Engineer: The target is a HicB family protein from Candidatus Atribacteria bacterium HGW-Atribacteria-1, possibly just one domain of it, and the binder is a 118-residue nanobody.

Target sequence: MKKEMIYIILTYMINKEDKMFFAHCPELDIASQGETVEEANNNLKDAVILYLDTIEELGTREEIFKKRNIKIYHYKPKPTSRKINMPKSYNNFPFITQQAMSIT

Starting nanobody: QVQLQESGGGLVQAGGSLRLSCAASGSTSNIYATGWYRQAPGKEREFVAAILKSGITLYADSVKGRFTISRDNAKNTVYLQMNSLKPEDTAVYYCAVHLRGDGRYRYWGQGTQVTVSS

Predicted complex (target, then binder):
Amino acid sequence: MKKEMIYIILTYMINKEDKMFFAHCPELDIASQGETVEEANNNLKDAVILYLDTIEELGTREEIFKKRNIKIYHYKPKPTSRKINMPKSYNNFPFITQQAMSIT
Amino acid sequence: QVQLQESGGGLVQAGGSLRLSCAASGSTSNIYATGWYRQAPGKEREFVAAILKSGITLYADSVKGRFTISRDNAKNTVYLQMNSLKPEDTAVYYCAVHLRGDGRYRYWGQGTQVTVSS
Repeated sequence: MKKEMIYIILTYMINKEDKMFFAHCPELDIASQGETVEEANNNLKDAVILYLDTIEELGTREEIFKKRNIKIYHYKPKPTSRKINMPKSYNNFPFITQQAMSIT
Repeated sequence: QVQLQESGGGLVQAGGSLRLSCAASGSTSNIYATGWYRQAPGKEREFVAAILKSGITLYADSVKGRFTISRDNAKNTVYLQMNSLKPEDTAVYYCAVHLRGDGRYRYWGQGTQVTVSS
């Protein structure tokens, strides 16, 4: 018997400042950094996974998703790109991706 | 096994500061993340802050800008600096660790009481 799959869409923004890379997930307001794009991205993903597991375990996930306007999908959604207003401190447009993330 | 000892709790007036410590002992090499949680009487335990092995920090919205989590690797100790304390911060504060390889498994401390008087 298959378990019901639950998904959310998260945005990952990666920017370079000086010699460091900064990654941000605006939906959860989680940020990371690294000396490479890959390090910053992986650090961000690790932090996101920990946070999502924590709020599930504590039973606060629904309240937080509602407060942050995070839509829950009962099918794997197709992510869409969205334009995000950038702070003037960026040198270039950040690399922005969206991912459907299973949270079952 | 990992054992956690919280310390630094106490009674403080609103607007004051406290620094909590979470000292870890035992098999600490696989600690992936250390977090602080709190539980007020009659309420569910809630997330406060966490620091990952990578140095990334996470904060609950209710404490962001007021609390700072940090780590001293030489002492295997994680700190929670709590500034601008409010009566609603009154709770038992628990330290917890996630072990690498165990996924979502956590080890909990016994807790330390923080009381903020108005």

Where is the site?

Analyst: It spans helical target residues from N43 to L58, plus R68, the strand from D29 to S32, and loop residue L28. Numbering is sequential along each chain, with no antibody scheme. All structures and binding effects here are computed, not measured.

Engineer: If R106Y goes into the binder's CDR3, is the predicted complex more or less stable?

Analyst: Less stable. R106 forms a salt bridge with target E57 and a hydrogen bond to target T54, while the variant has no reliable pose. Tyrosine cannot supply the positive charge, which probably matters beside that glutamate.

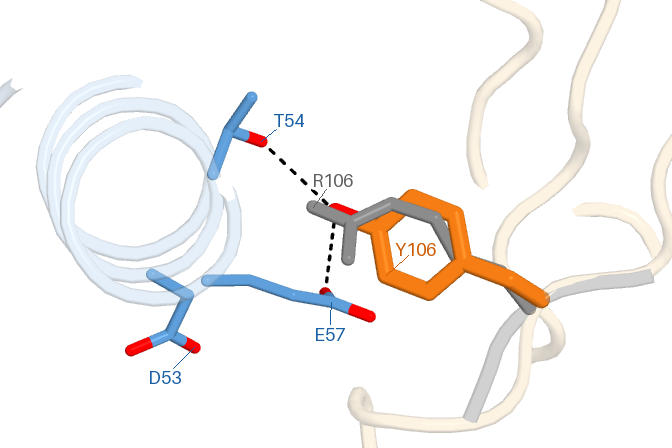
R106Y near target D53, T54 and E57, with the old side chain gray, the new one orange and target residues blue. The close-ups each come from a single predicted structure, whose polar contacts are dashed; a bond that most other predictions lack is treated as absent in the text.

Engineer: Is predicted binding preserved with Y32R/S54P?

Analyst: No, it's reduced. Binder Y32 in CDR1 only grazes target D46, and binder S54 in CDR2 only grazes target N43. The variant's placement is uncertain. Proline could strain the loop, but this round cannot separate the two replacements.

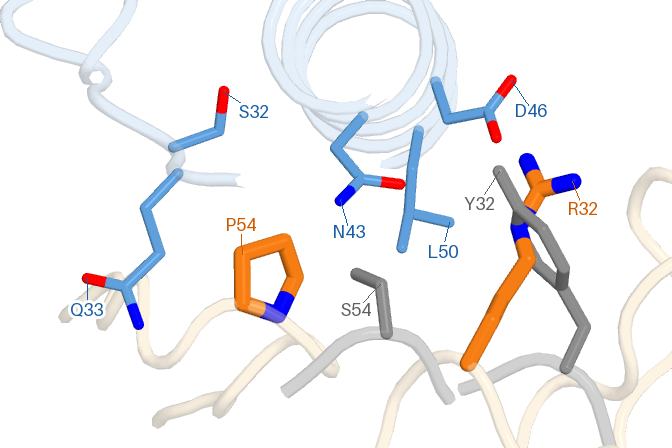
Y32R/S54P with target S32, Q33, N43, D46 and L50.

Engineer: Is A50F, in CDR2, predicted to bind less well than the current lead?

Analyst: No, comparable binding is expected. Binder A50 hardly reaches target L50, whereas phenylalanine packs against target L50 and T54, and binder Y32 also gains contact with L50. The ring apparently fits, but the contacts don't explain why it brings no gain. Alanine stays.

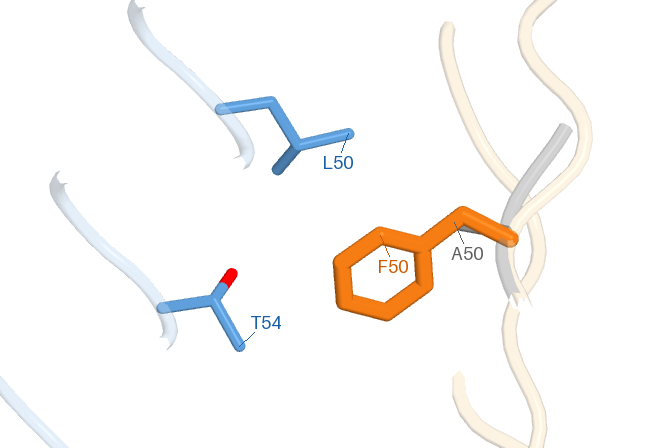
A50F with target L50 and T54.

Engineer: Give me a call on Y32T: keep, cut or indifferent?

Analyst: Cut; predicted binding worsens sharply. Tyrosine's light touch on target D46 gives way to a complex with no dependable pose. So faint a contact doesn't explain so large a loss, though a short, branched side chain might support CDR1 poorly.

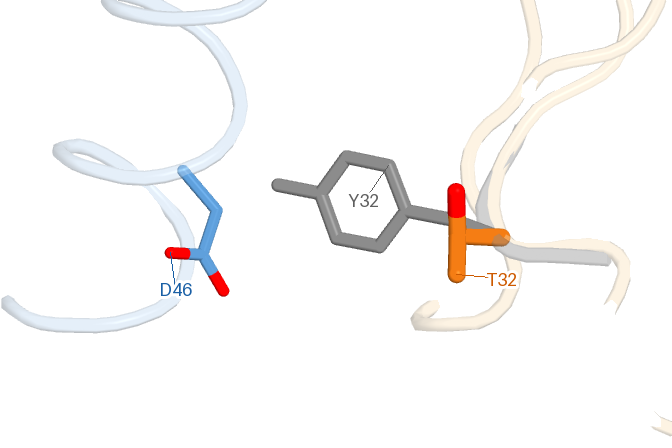
Y32T laid onto the earlier design's pose, with target D46.

Engineer: How does predicted affinity change with S54H?

Analyst: It falls. Serine sits at the edge of target N43, and the histidine variant cannot be placed with confidence. This CDR2 position may have little room for a ring.

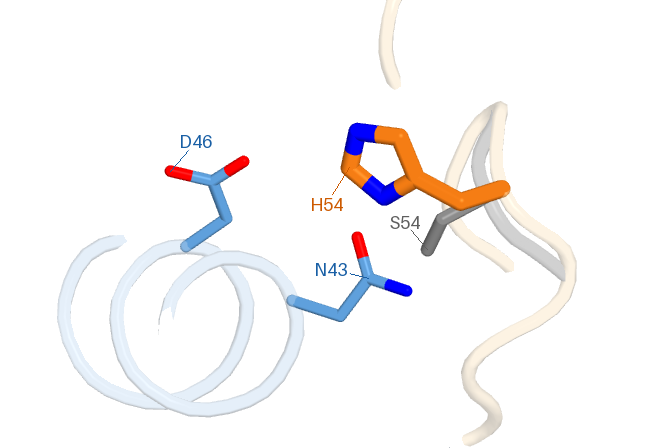
S54H laid onto the earlier design's pose, with target N43 and D46.

Engineer: What's the modelled binding outcome of I56R/R104S?

Analyst: A reduction. Binder I56 in CDR2 rests against target S32 and N43, and binder R104 in CDR3 pairs with target E56. No trustworthy pose emerges for the variant. Putting a long, charged side chain at a packing position or removing the salt bridge could each be responsible.

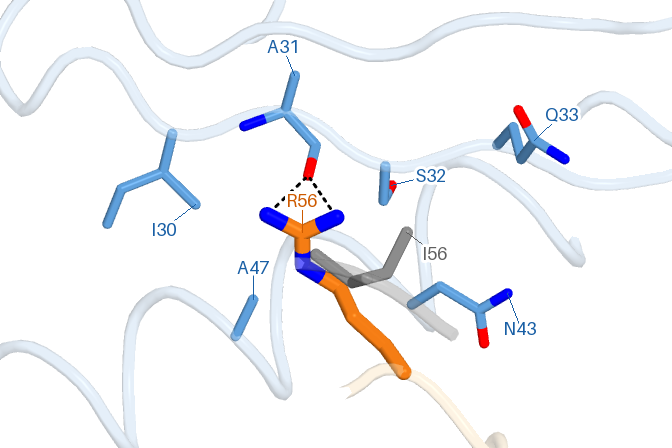
I56R with target I30, A31, S32, Q33, N43 and A47.

Engineer: With Y32R alone, is the predicted complex more or less stable?

Analyst: More stable, so this becomes the current lead. Where tyrosine merely brushes target D46, arginine forms a salt bridge with it, hydrogen-bonds to its backbone and packs against target L50. A long side chain with a positive tip seems to suit an acid beside a hydrophobic patch. This also points to proline as the liability in Y32R/S54P.

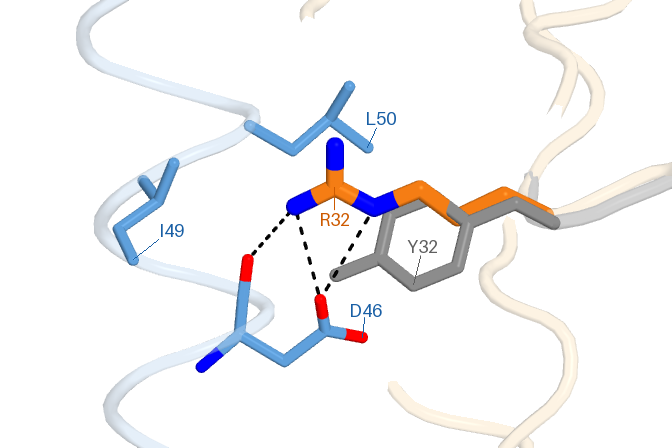
Y32R with target D46, I49 and L50.

Engineer: Does R32H/L52N preserve predicted binding?

Analyst: No, it's greatly reduced. In the current lead, binder R32 engages target D46 and L50, while L52 in CDR2 lies against target D46, A47 and L50. The variant has no settled pose. Histidine is shorter than arginine and mostly neutral, and asparagine puts a polar group on a largely hydrophobic patch. Either could do the damage.

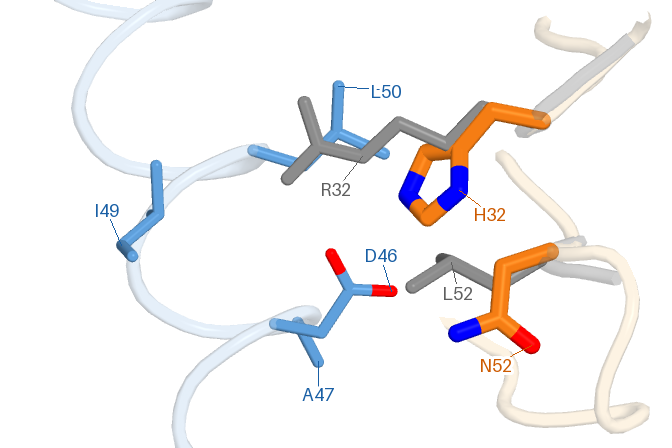
R32H/L52N laid onto the earlier design's pose, with target D46, A47, I49 and L50.

Engineer: Is L52E/G103D predicted to bind less well than the current lead?

Analyst: Yes, much weaker binding is predicted. Binder L52 covers target D46, A47 and L50, and G103 in CDR3 just skims target D53 and E57. The variant cannot be reliably positioned. Both replacements bring negative charge toward acidic target residues, so repulsion is plausible, alongside lost leucine packing. Their shares are unknown.

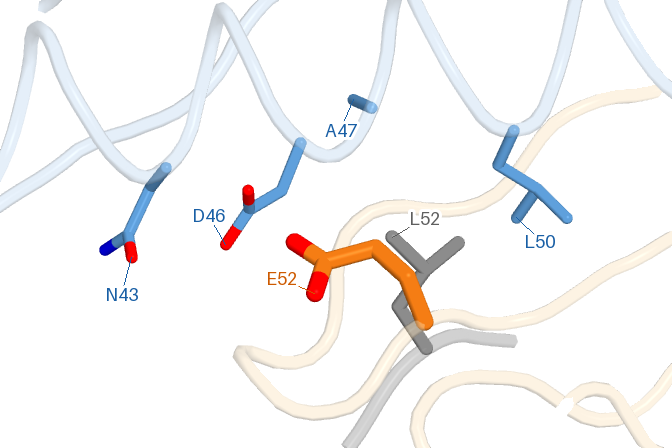
L52E with target N43, D46, A47 and L50.

Engineer: Keep, cut or indifferent on L58I/Y105E?

Analyst: Keep; predicted binding improves, and both enter the current lead. In CDR2, binder L58 packs against target I30 at this stage, while isoleucine reaches I30, A47 and Y51. Binder position 105 in CDR3 has no consistent target contact as either tyrosine or glutamate. A better hydrophobic fit at 58 is a reasonable inference, but neither replacement is tested alone.

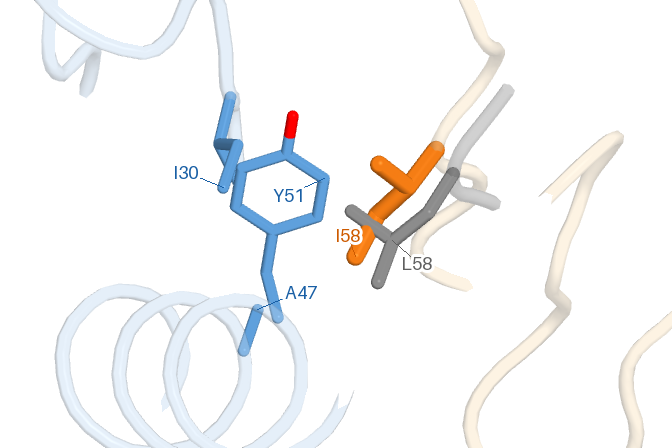
L58I with target I30, A47 and Y51.

Engineer: Describe the change in predicted affinity from L52F/I56A.

Analyst: It falls steeply. At binder position 52, phenylalanine retains target A47 and L50 but loses D46. At binder position 56, isoleucine touches target S32, N43 and A47, and alanine keeps only S32. Packing thins at both places, which may explain the loss, though it can't be assigned to either one.

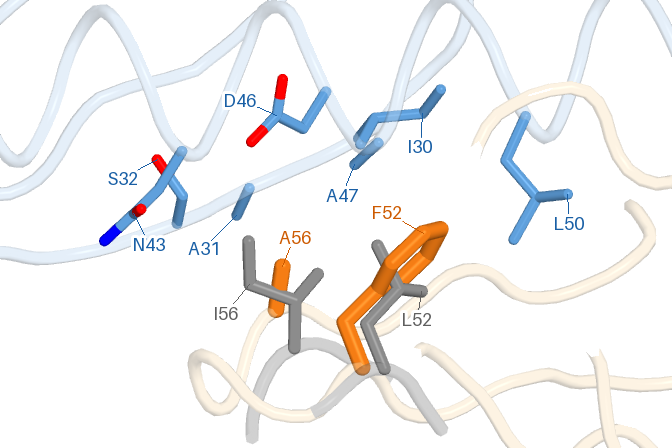
L52F/I56A with target I30, A31, S32, N43, D46, A47 and L50.

Engineer: What's the computed binding outcome of I56T?

Analyst: An improvement, and it joins the current lead. Threonine keeps isoleucine's contacts with target S32 and A47 while giving up N43. Binder framework residue K64 also gains a hydrogen bond to the backbone of target D29. A smaller, still branched side chain with a hydroxyl may suit this partly polar spot and let the binder settle against the strand.

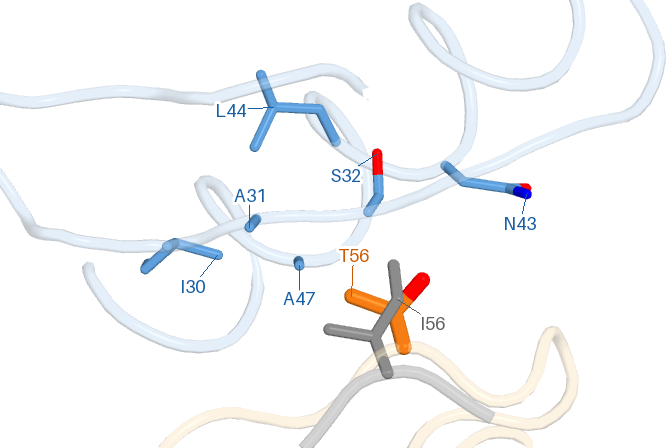
I56T with target I30, A31, S32, N43, L44 and A47.

Engineer: If L52V goes in, is the modelled complex more or less stable?

Analyst: Much less stable. Binder L52 spans target D46, A47 and L50, but valine reaches only L50. Both side chains are hydrophobic, so this single replacement suggests that length and shape matter too.

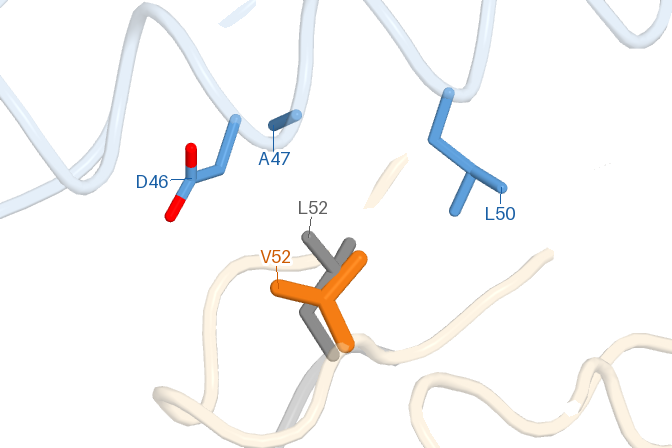
L52V with target D46, A47 and L50.

Engineer: Is predicted binding preserved in the T57I variant?

Analyst: Yes, essentially preserved. Binder T57 in CDR2 has only glancing contact with target I30 and A31, and isoleucine has it with A31 alone. The side chain seems too peripheral for extra hydrophobicity to help. Threonine stays.

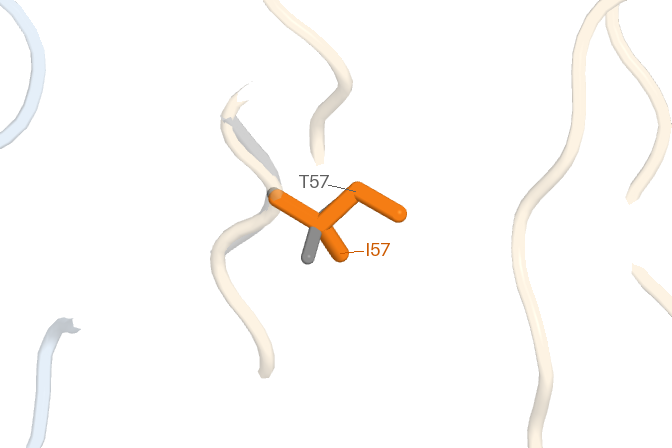
T57I, with no target residue close enough to be drawn.

Engineer: Is L52G expected to bind less well than the current lead?

Analyst: Yes, far weaker binding is predicted. Glycine removes the side chain that covers target D46, A47 and L50, and no convincing pose remains. An unfilled space and a more flexible CDR2 could both contribute.

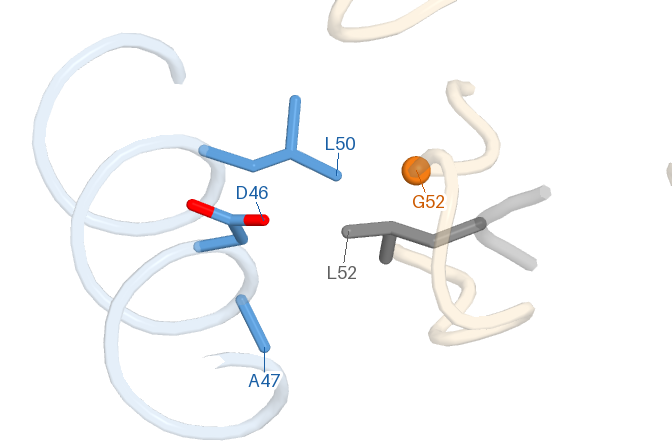
L52G with target D46, A47 and L50.

Engineer: What's the call on H98V, in CDR3?

Analyst: Indifferent; predicted binding is flat, so histidine stays. Both side chains pack against target L50. The variant also shows binder R32 in a salt bridge with target D46 and binder R106 against target T54, without a net benefit. Touching L50 apparently doesn't require a ring here.

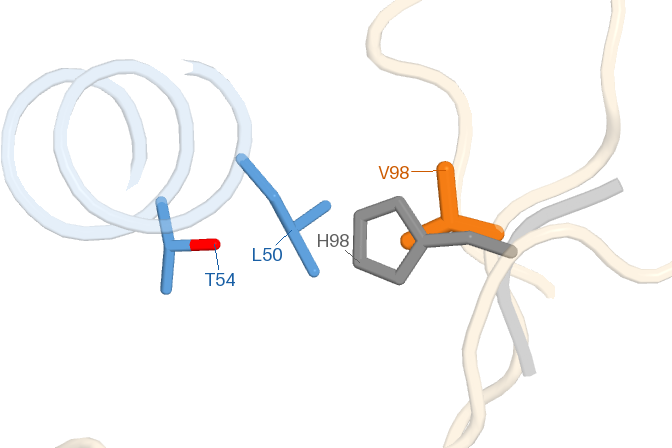
H98V with target L50 and T54.

Engineer: Which design comes out best overall?

Analyst: The one carrying Y32R/I56T/L58I/Y105E. It is predicted to bind far better than the start, and its interface is modelled with confidence.

Final nanobody: QVQLQESGGGLVQAGGSLRLSCAASGSTSNIRATGWYRQAPGKEREFVAAILKSGTTIYADSVKGRFTISRDNAKNTVYLQMNSLKPEDTAVYYCAVHLRGDGRERYWGQGTQVTVSS

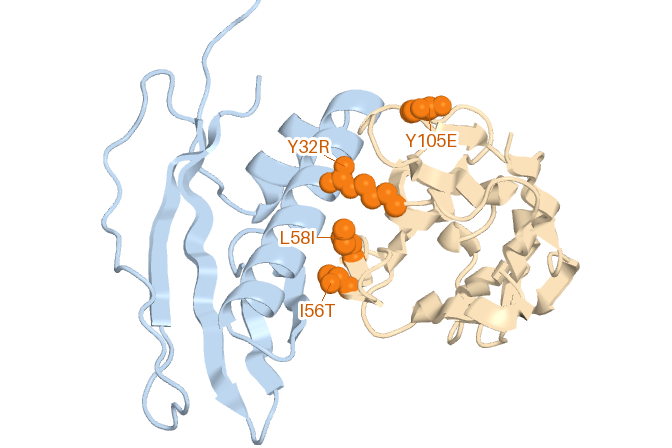
The whole final complex, with the target pale blue, the binder pale orange and side chains that differ from the start as orange spheres.

Engineer: So what does this target want from a binder?

Analyst: The predictions favor a closely fitted hydrophobic center. Binder L52 covers target D46, A47 and L50, and every variant that changes it fares far worse, including two single replacements. Binder I58 lies against target I30, A47 and Y51, with the smaller, polar T56 against target S32 and A47. Binder H98 meets target L50. From the framework, F47 packs against target Y51 and T54, and Y37 against target T54 and L58, though neither is varied.

Around that center, they favor complementary charges: binder R106 with target E57, binder K64 with target D29, and binder D61 with target R68. Arginine is also preferred at binder position 32, although its salt bridge to target D46 is not a steady feature of the final model. Small serine appears to suit binder position 54, beside target N43.

The predictions argue against shortening L52, against threonine at binder position 32, against histidine or proline at 54, and against trading R106 for tyrosine. Acids facing target D46, D53 and E57 also look unfavorable, though that rests on one paired replacement. Making binder positions 50, 57 or 98 more hydrophobic brings no predicted gain with the side chains tried.